Q: What is the target?

A: Bacteriophage lambda head decoration protein D, from Hyphomicrobiales. The site combines threonine-rich strands with neighbouring loops, one of them acidic.

Q: Here is the target: MSLGRQNALQVIHYLRIKVNFNDAGIASGVGKQWLPKGALILGTDVYIGAVFNAATTNVLLVGTVGDANNLIVAAGDVDETAVALTKGIKPTGAALGPLAAPKQVQVTYTQTGTAATAGTATIVIAYVPDNDQ

And the starting nanobody: QVKLEESGGGLVQAGRSLRLSCAASEHLDSLAKVGWFRQAPGKERESVAVIYVKSGRTSYADSVKGRFTISRDNAKKTLYLQMNSLKPEDTAVYYCAALGRDYYPEYSWGQGTQVTVSS

In silico complex, binder last:
Amino acid sequence: MSLGRQNALQVIHYLRIKVNFNDAGIASGVGKQWLPKGALILGTDVYIGAVFNAATTNVLLVGTVGDANNLIVAAGDVDETAVALTKGIKPTGAALGPLAAPKQVQVTYTQTGTAATAGTATIVIAYVPDNDQ
Amino acid sequence: QVKLEESGGGLVQAGRSLRLSCAASEHLDSLAKVGWFRQAPGKERESVAVIYVKSGRTSYADSVKGRFTISRDNAKKTLYLQMNSLKPEDTAVYYCAALGRDYYPEYSWGQGTQVTVSS
Repeated sequence: MSLGRQNALQVIHYLRIKVNFNDAGIASGVGKQWLPKGALILGTDVYIGAVFNAATTNVLLVGTVGDANNLIVAAGDVDETAVALTKGIKPTGAALGPLAAPKQVQVTYTQTGTAATAGTATIVIAYVPDNDQ
Repeated sequence: QVKLEESGGGLVQAGRSLRLSCAASEHLDSLAKVGWFRQAPGKERESVAVIYVKSGRTSYADSVKGRFTISRDNAKKTLYLQMNSLKPEDTAVYYCAALGRDYYPEYSWGQGTQVTVSS
């Protein structure tokens, strides 16, 4: 009888996701790459490469399709209007702890006032897969 | 929904100072962002200064950096804007704003307070 074995090498995996202010559907949420069932998110880094420049408000959120849109990056975690790298954003809710199912990452950008003409973000989600079998 | 009420606006000479206050109906620590926006006649409402509540980071519009300071008193549920070295270009209605932490967060706005800077 075999007791305990690793299913795969235990290494940190990354999803690297790029979005632009004008990606089709981004105001309602755009689906990106997938996280596997059992994945444990270690943290998320967000690089604002070009400021999101709607005249009044700019809000960037990251979640998973079918869940709340802010479980990975919530309102207030990044300054959408400054070029900067924000590191180590912690997940919440259903994205905290090992994922109960495969989840597609969803990025949402909403704006008010005169519409943005610029805005880019690179989102890097660090996670480990479940290999404790 | 948080309720916001601004005070402290008025007519002031260029080069002088003014302090705005914003009373909130709930503790500021429960919010994602709190800040000041302004709208000059014929222009869009624009961000002036924002506190990112979780990190404590502040962000300022370039036109006000070094002159304006945002601060808060959590015990009094009050947000402040200290406006120094005022210029005629700072003339606007100033709004207190807050963004919640719930799903699909929406901004809450005060009714605004007029600031007029004369030459």

How should I read the results?

A: All structures and effects are predictions; none rests on binding measurements. Numbering is sequential along each chain, without an antibody scheme. Each step makes swaps in the template, the best binder so far.

Q: What do K54R and R101H do? In CDR2, K54 forms a salt bridge with target D77; in CDR3, R101 grazes target N70 and A75.

A: The modelled interaction gets weaker. R54 keeps the bridge and H101 adds a backbone hydrogen bond to target N70, so the contacts don't explain the loss.

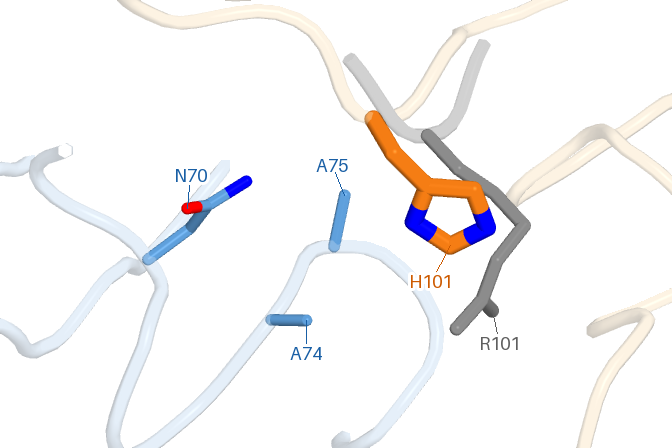
R101H near target N70, A74 and A75, with the old side chain gray, the new one orange and target residues blue. Here and below, any dashes link polar atoms that lie close in one sampled model; some don't hold up in repeat predictions, and the text doesn't count them.

Q: And Y103W with Y107H? These CDR3 tyrosines rest on target A68 and T57, respectively.

A: Predicted binding hardly changes, and the template stays. Both new rings keep those partners, so they may be adequate substitutes. Binder R57 also gains a salt bridge to target D79, without net benefit.

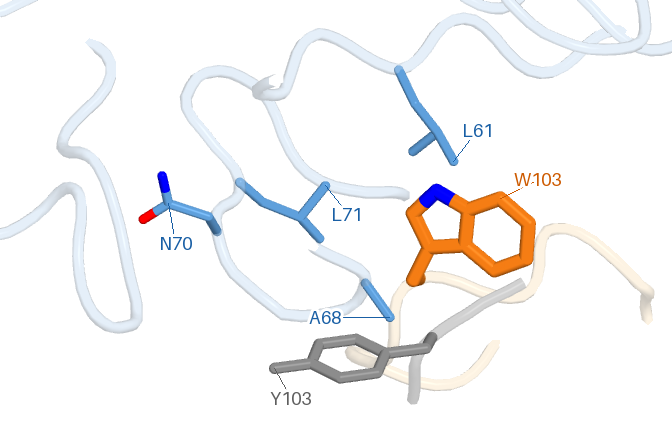
Y103W beside target L61, A68, N70 and L71.

Q: What about Y52I and Y104L? In CDR2, Y52 lies against target G76, V78 and D79, hydrogen-bonding to D79. In CDR3, Y104 touches target N69.

A: The modelled interaction is about as strong, and neither swap is kept. I52 loses target V78 and the hydrogen bond, while L104 only brushes N69. Binder R57 again bridges to D79, perhaps compensating.

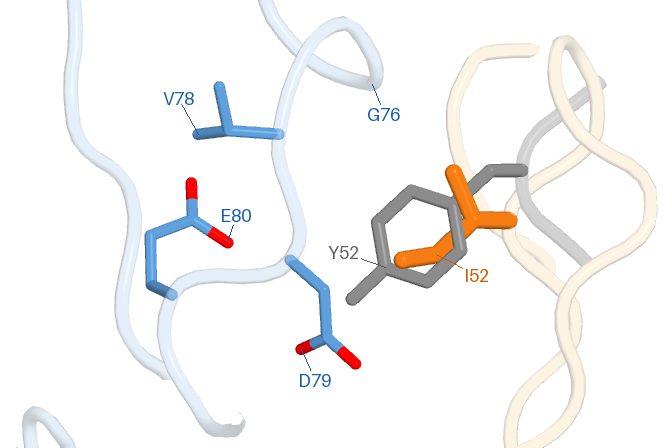
Y52I beside target G76, V78, D79 and E80.

Q: Suppose those same Y52 contacts meet Y52F, while R101Y replaces the arginine skimming target N70 and A75?

A: This design is predicted to bind more tightly and becomes the template. F52 covers target G76 and D79. Y101 lies on target A74 and makes a backbone hydrogen bond to N70. Binder R57 bridges to target D79, and binder Y103 reaches target D67. Added ring packing may help, but neither swap can be credited alone.

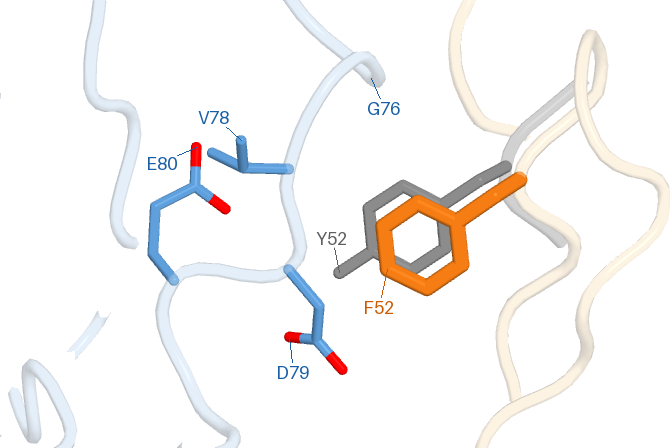
Y52F beside target G76, V78, D79 and E80.

Q: How does Y103W fare alone? Y103 now touches target D67 and A68, hydrogen-bonding to D67's backbone.

A: The modelled interaction holds steady, so tyrosine stays. W103 touches both residues without the hydrogen bond, suggesting that bond is dispensable.

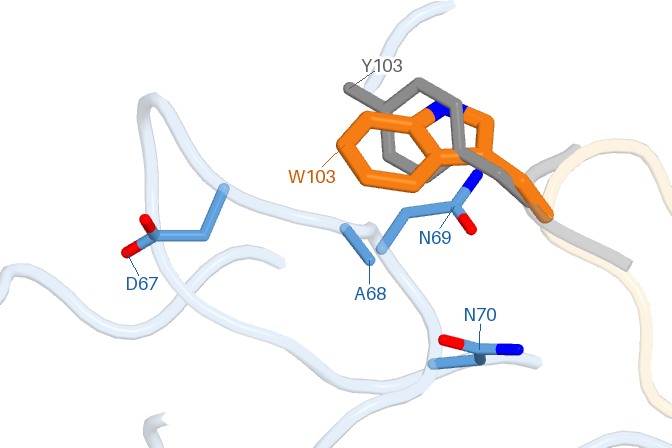
Y103W beside target D67, A68, N69 and N70.

Q: What happens with L99E and Y107R? In CDR3, L99 sits against target V59 and A75, and Y107 against target T57.

A: The modelled interaction gets far weaker, and no reliable bound arrangement emerges. Burying charges against uncharged surface probably costs too much, though either swap could be responsible.

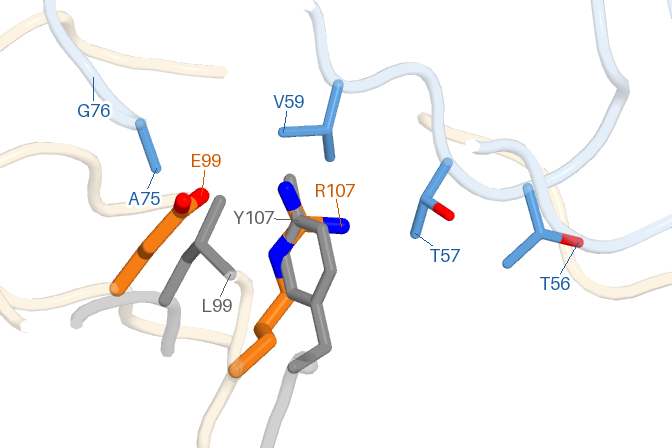
L99E and Y107R near target T56, T57, V59, A75 and G76.

Q: And Y107H alone, at that contact with target T57?

A: It is predicted to bind about equally well, and the template stands. H107 still meets T57, although binder Y103 loses some packing on target D67. A smaller ring appears sufficient.

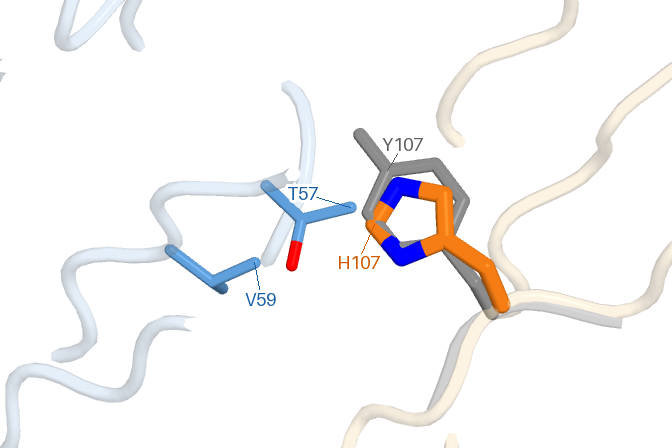
Y107H beside target T57 and V59.

Q: What of F52S and Y101L? F52 covers target G76 and D79; Y101 touches target A74 and bonds to N70.

A: The pair is predicted to bind much more weakly. S52 reaches only G76, L101 keeps the backbone bond but loses A74, and binder R57's bridge disappears. Shrinking both side chains likely leaves the target's loops poorly covered.

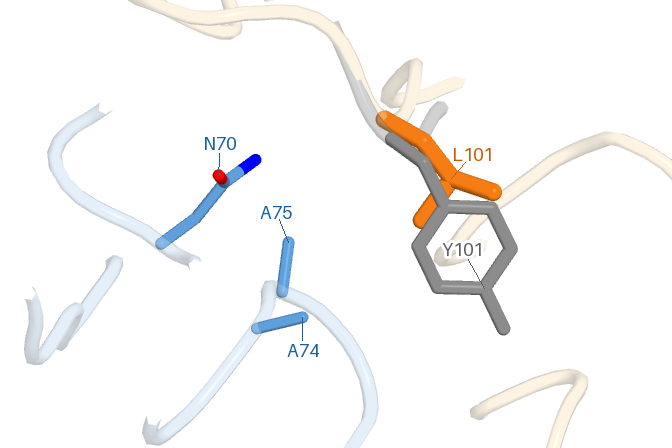
Y101L beside target N70, A74 and A75.

Q: How about G100M and P105I in CDR3? G100 just reaches target A75, and P105 rests on target L61.

A: The modelled interaction weakens. M100 adds no contact, I105 adds target T110, and binder Y103 loses target D67. Replacing glycine and proline may disturb the loop's shape.

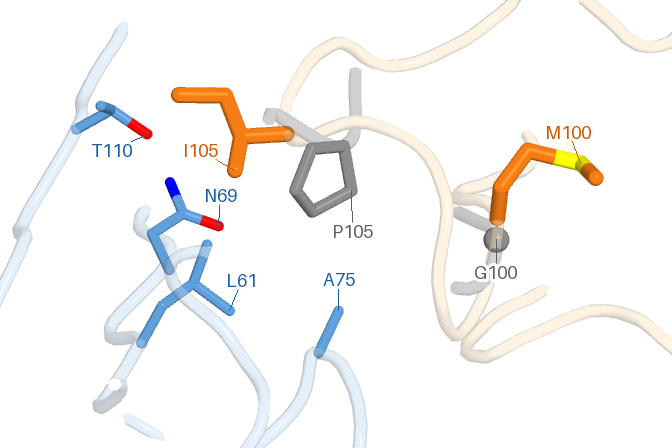
G100M and P105I near target L61, N69, A75 and T110.

Q: What follows from F52I with Y107D, replacing the rings on target G76 and D79 and on target T57?

A: Much weaker predicted binding, with no dependable placement on the target. Aspartate may be a poor substitute for a ring against threonine, but this step cannot separate the swaps.

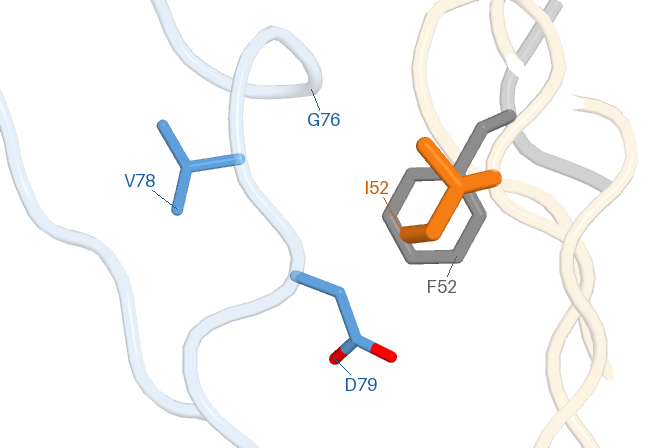
F52I beside target G76, V78 and D79.

Q: And F52I by itself, over target G76 and D79?

A: The modelled interaction gets weaker, though less drastically, implying that Y107D added damage. I52 keeps both partners, but binder K33 loses its packing on G76. A flat ring may fit this loop better than a branched chain.

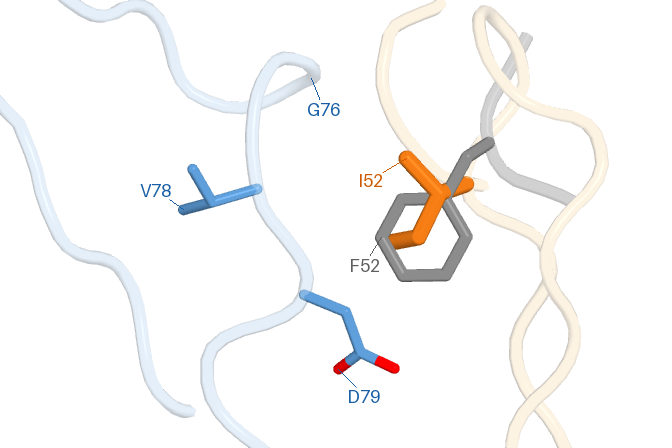
F52I alone, beside target G76, V78 and D79.

Q: What does Y104P do to the tyrosine's contact with target N69?

A: The modelled interaction gets stronger, and this becomes the template. P104 has no lasting target contact, while binder Y103 shifts from target D67 to N69. Proline restricts the backbone, so it may hold CDR3 in a favorable shape.

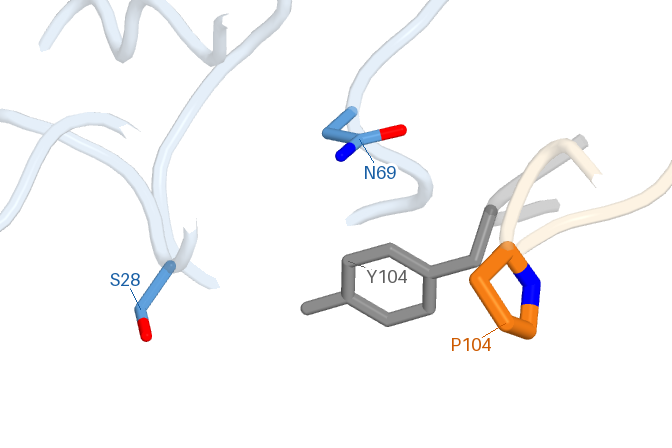
Y104P with target S28 and N69.

Q: And L99M with Y107F? Here L99 touches target A75, and Y107 target T57.

A: Predicted binding stays level, and neither is adopted. Both contacts persist, suggesting that similar uncharged side chains serve and that Y107's hydroxyl matters little.

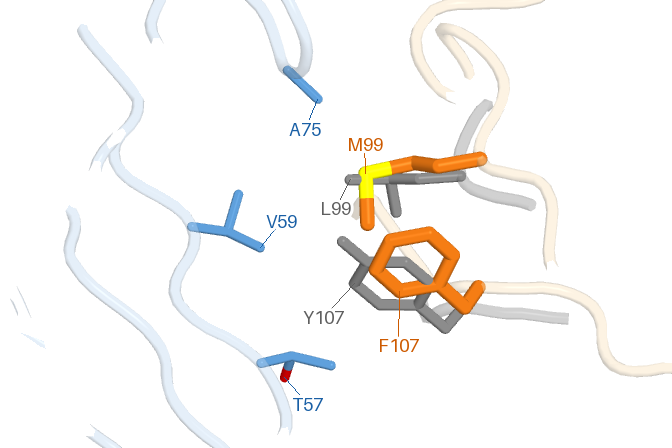
L99M and Y107F near target T57, V59 and A75.

Q: What about Y103F with Y107H? Y103 lies on target A68 and N69, and Y107 on target T57.

A: The binder is predicted to bind more tightly, and both swaps enter the template. F103 leaves A68 and nestles against target L61, N69 and T108, while H107 keeps T57. Y107H was neutral earlier, so the likelier cause is F103, whose hydroxyl-free ring may suit the leucine better.

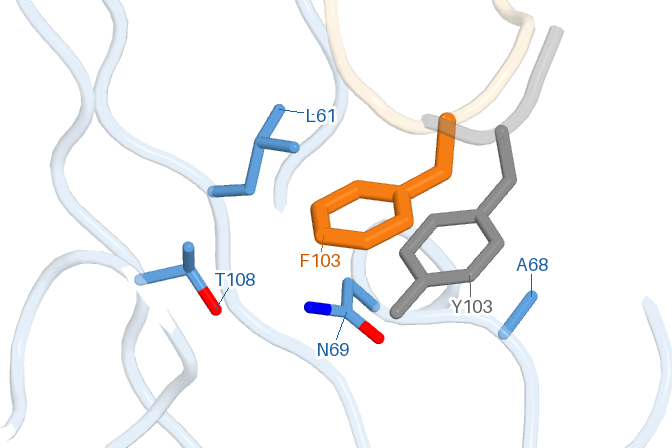
Y103F beside target L61, A68, N69 and T108.

Q: How does G100P fare, at the glycine grazing target A75?

A: The modelled interaction gets much weaker. P100 still skims A75, but binder L99 loses target V59 and binder Y101 loses target A74. This position probably needs glycine's small size or backbone freedom.

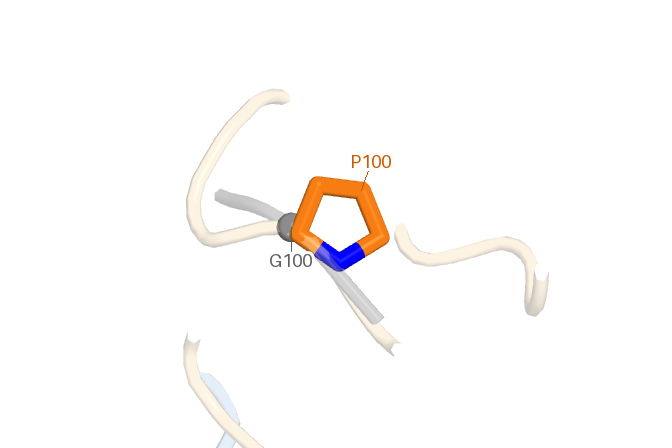
Close-up of G100P.

Q: Which design comes out best?

A: The one carrying Y52F, R101Y, Y103F, Y104P and Y107H. It is predicted to bind far more tightly than the start, with a confidently modelled interface.

Its sequence: QVKLEESGGGLVQAGRSLRLSCAASEHLDSLAKVGWFRQAPGKERESVAVIFVKSGRTSYADSVKGRFTISRDNAKKTLYLQMNSLKPEDTAVYYCAALGYDFPPEHSWGQGTQVTVSS

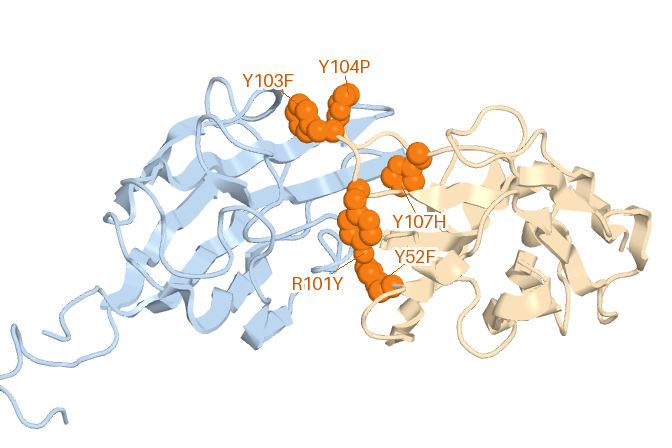
The final complex, with the target pale blue, the binder pale orange and side chains changed from the start as orange spheres.

Q: What does this target want from a binder?

A: The predictions favor rings on its loops: binder F52 over target G76 and D79, and binder Y101 on target A74. Along its strands, they favor binder F103 and P105 on target L61, a nonpolar residue at binder 99 near target V59, and a ring at binder 107 on target T57. Binder G100 and P104 appear to shape CDR3.

Other contacts persist but are not tested individually. Binder K33, K54 and S59 meet target E80, D77 and D79, respectively. Binder framework residues F37, R45 and W109 surround target T56, while binder E44 hydrogen-bonds to target T114.

The predictions argue against smaller, nonaromatic side chains at binder 52 and against replacing G100. From paired swaps, they also discourage charges at binder 99 or 107.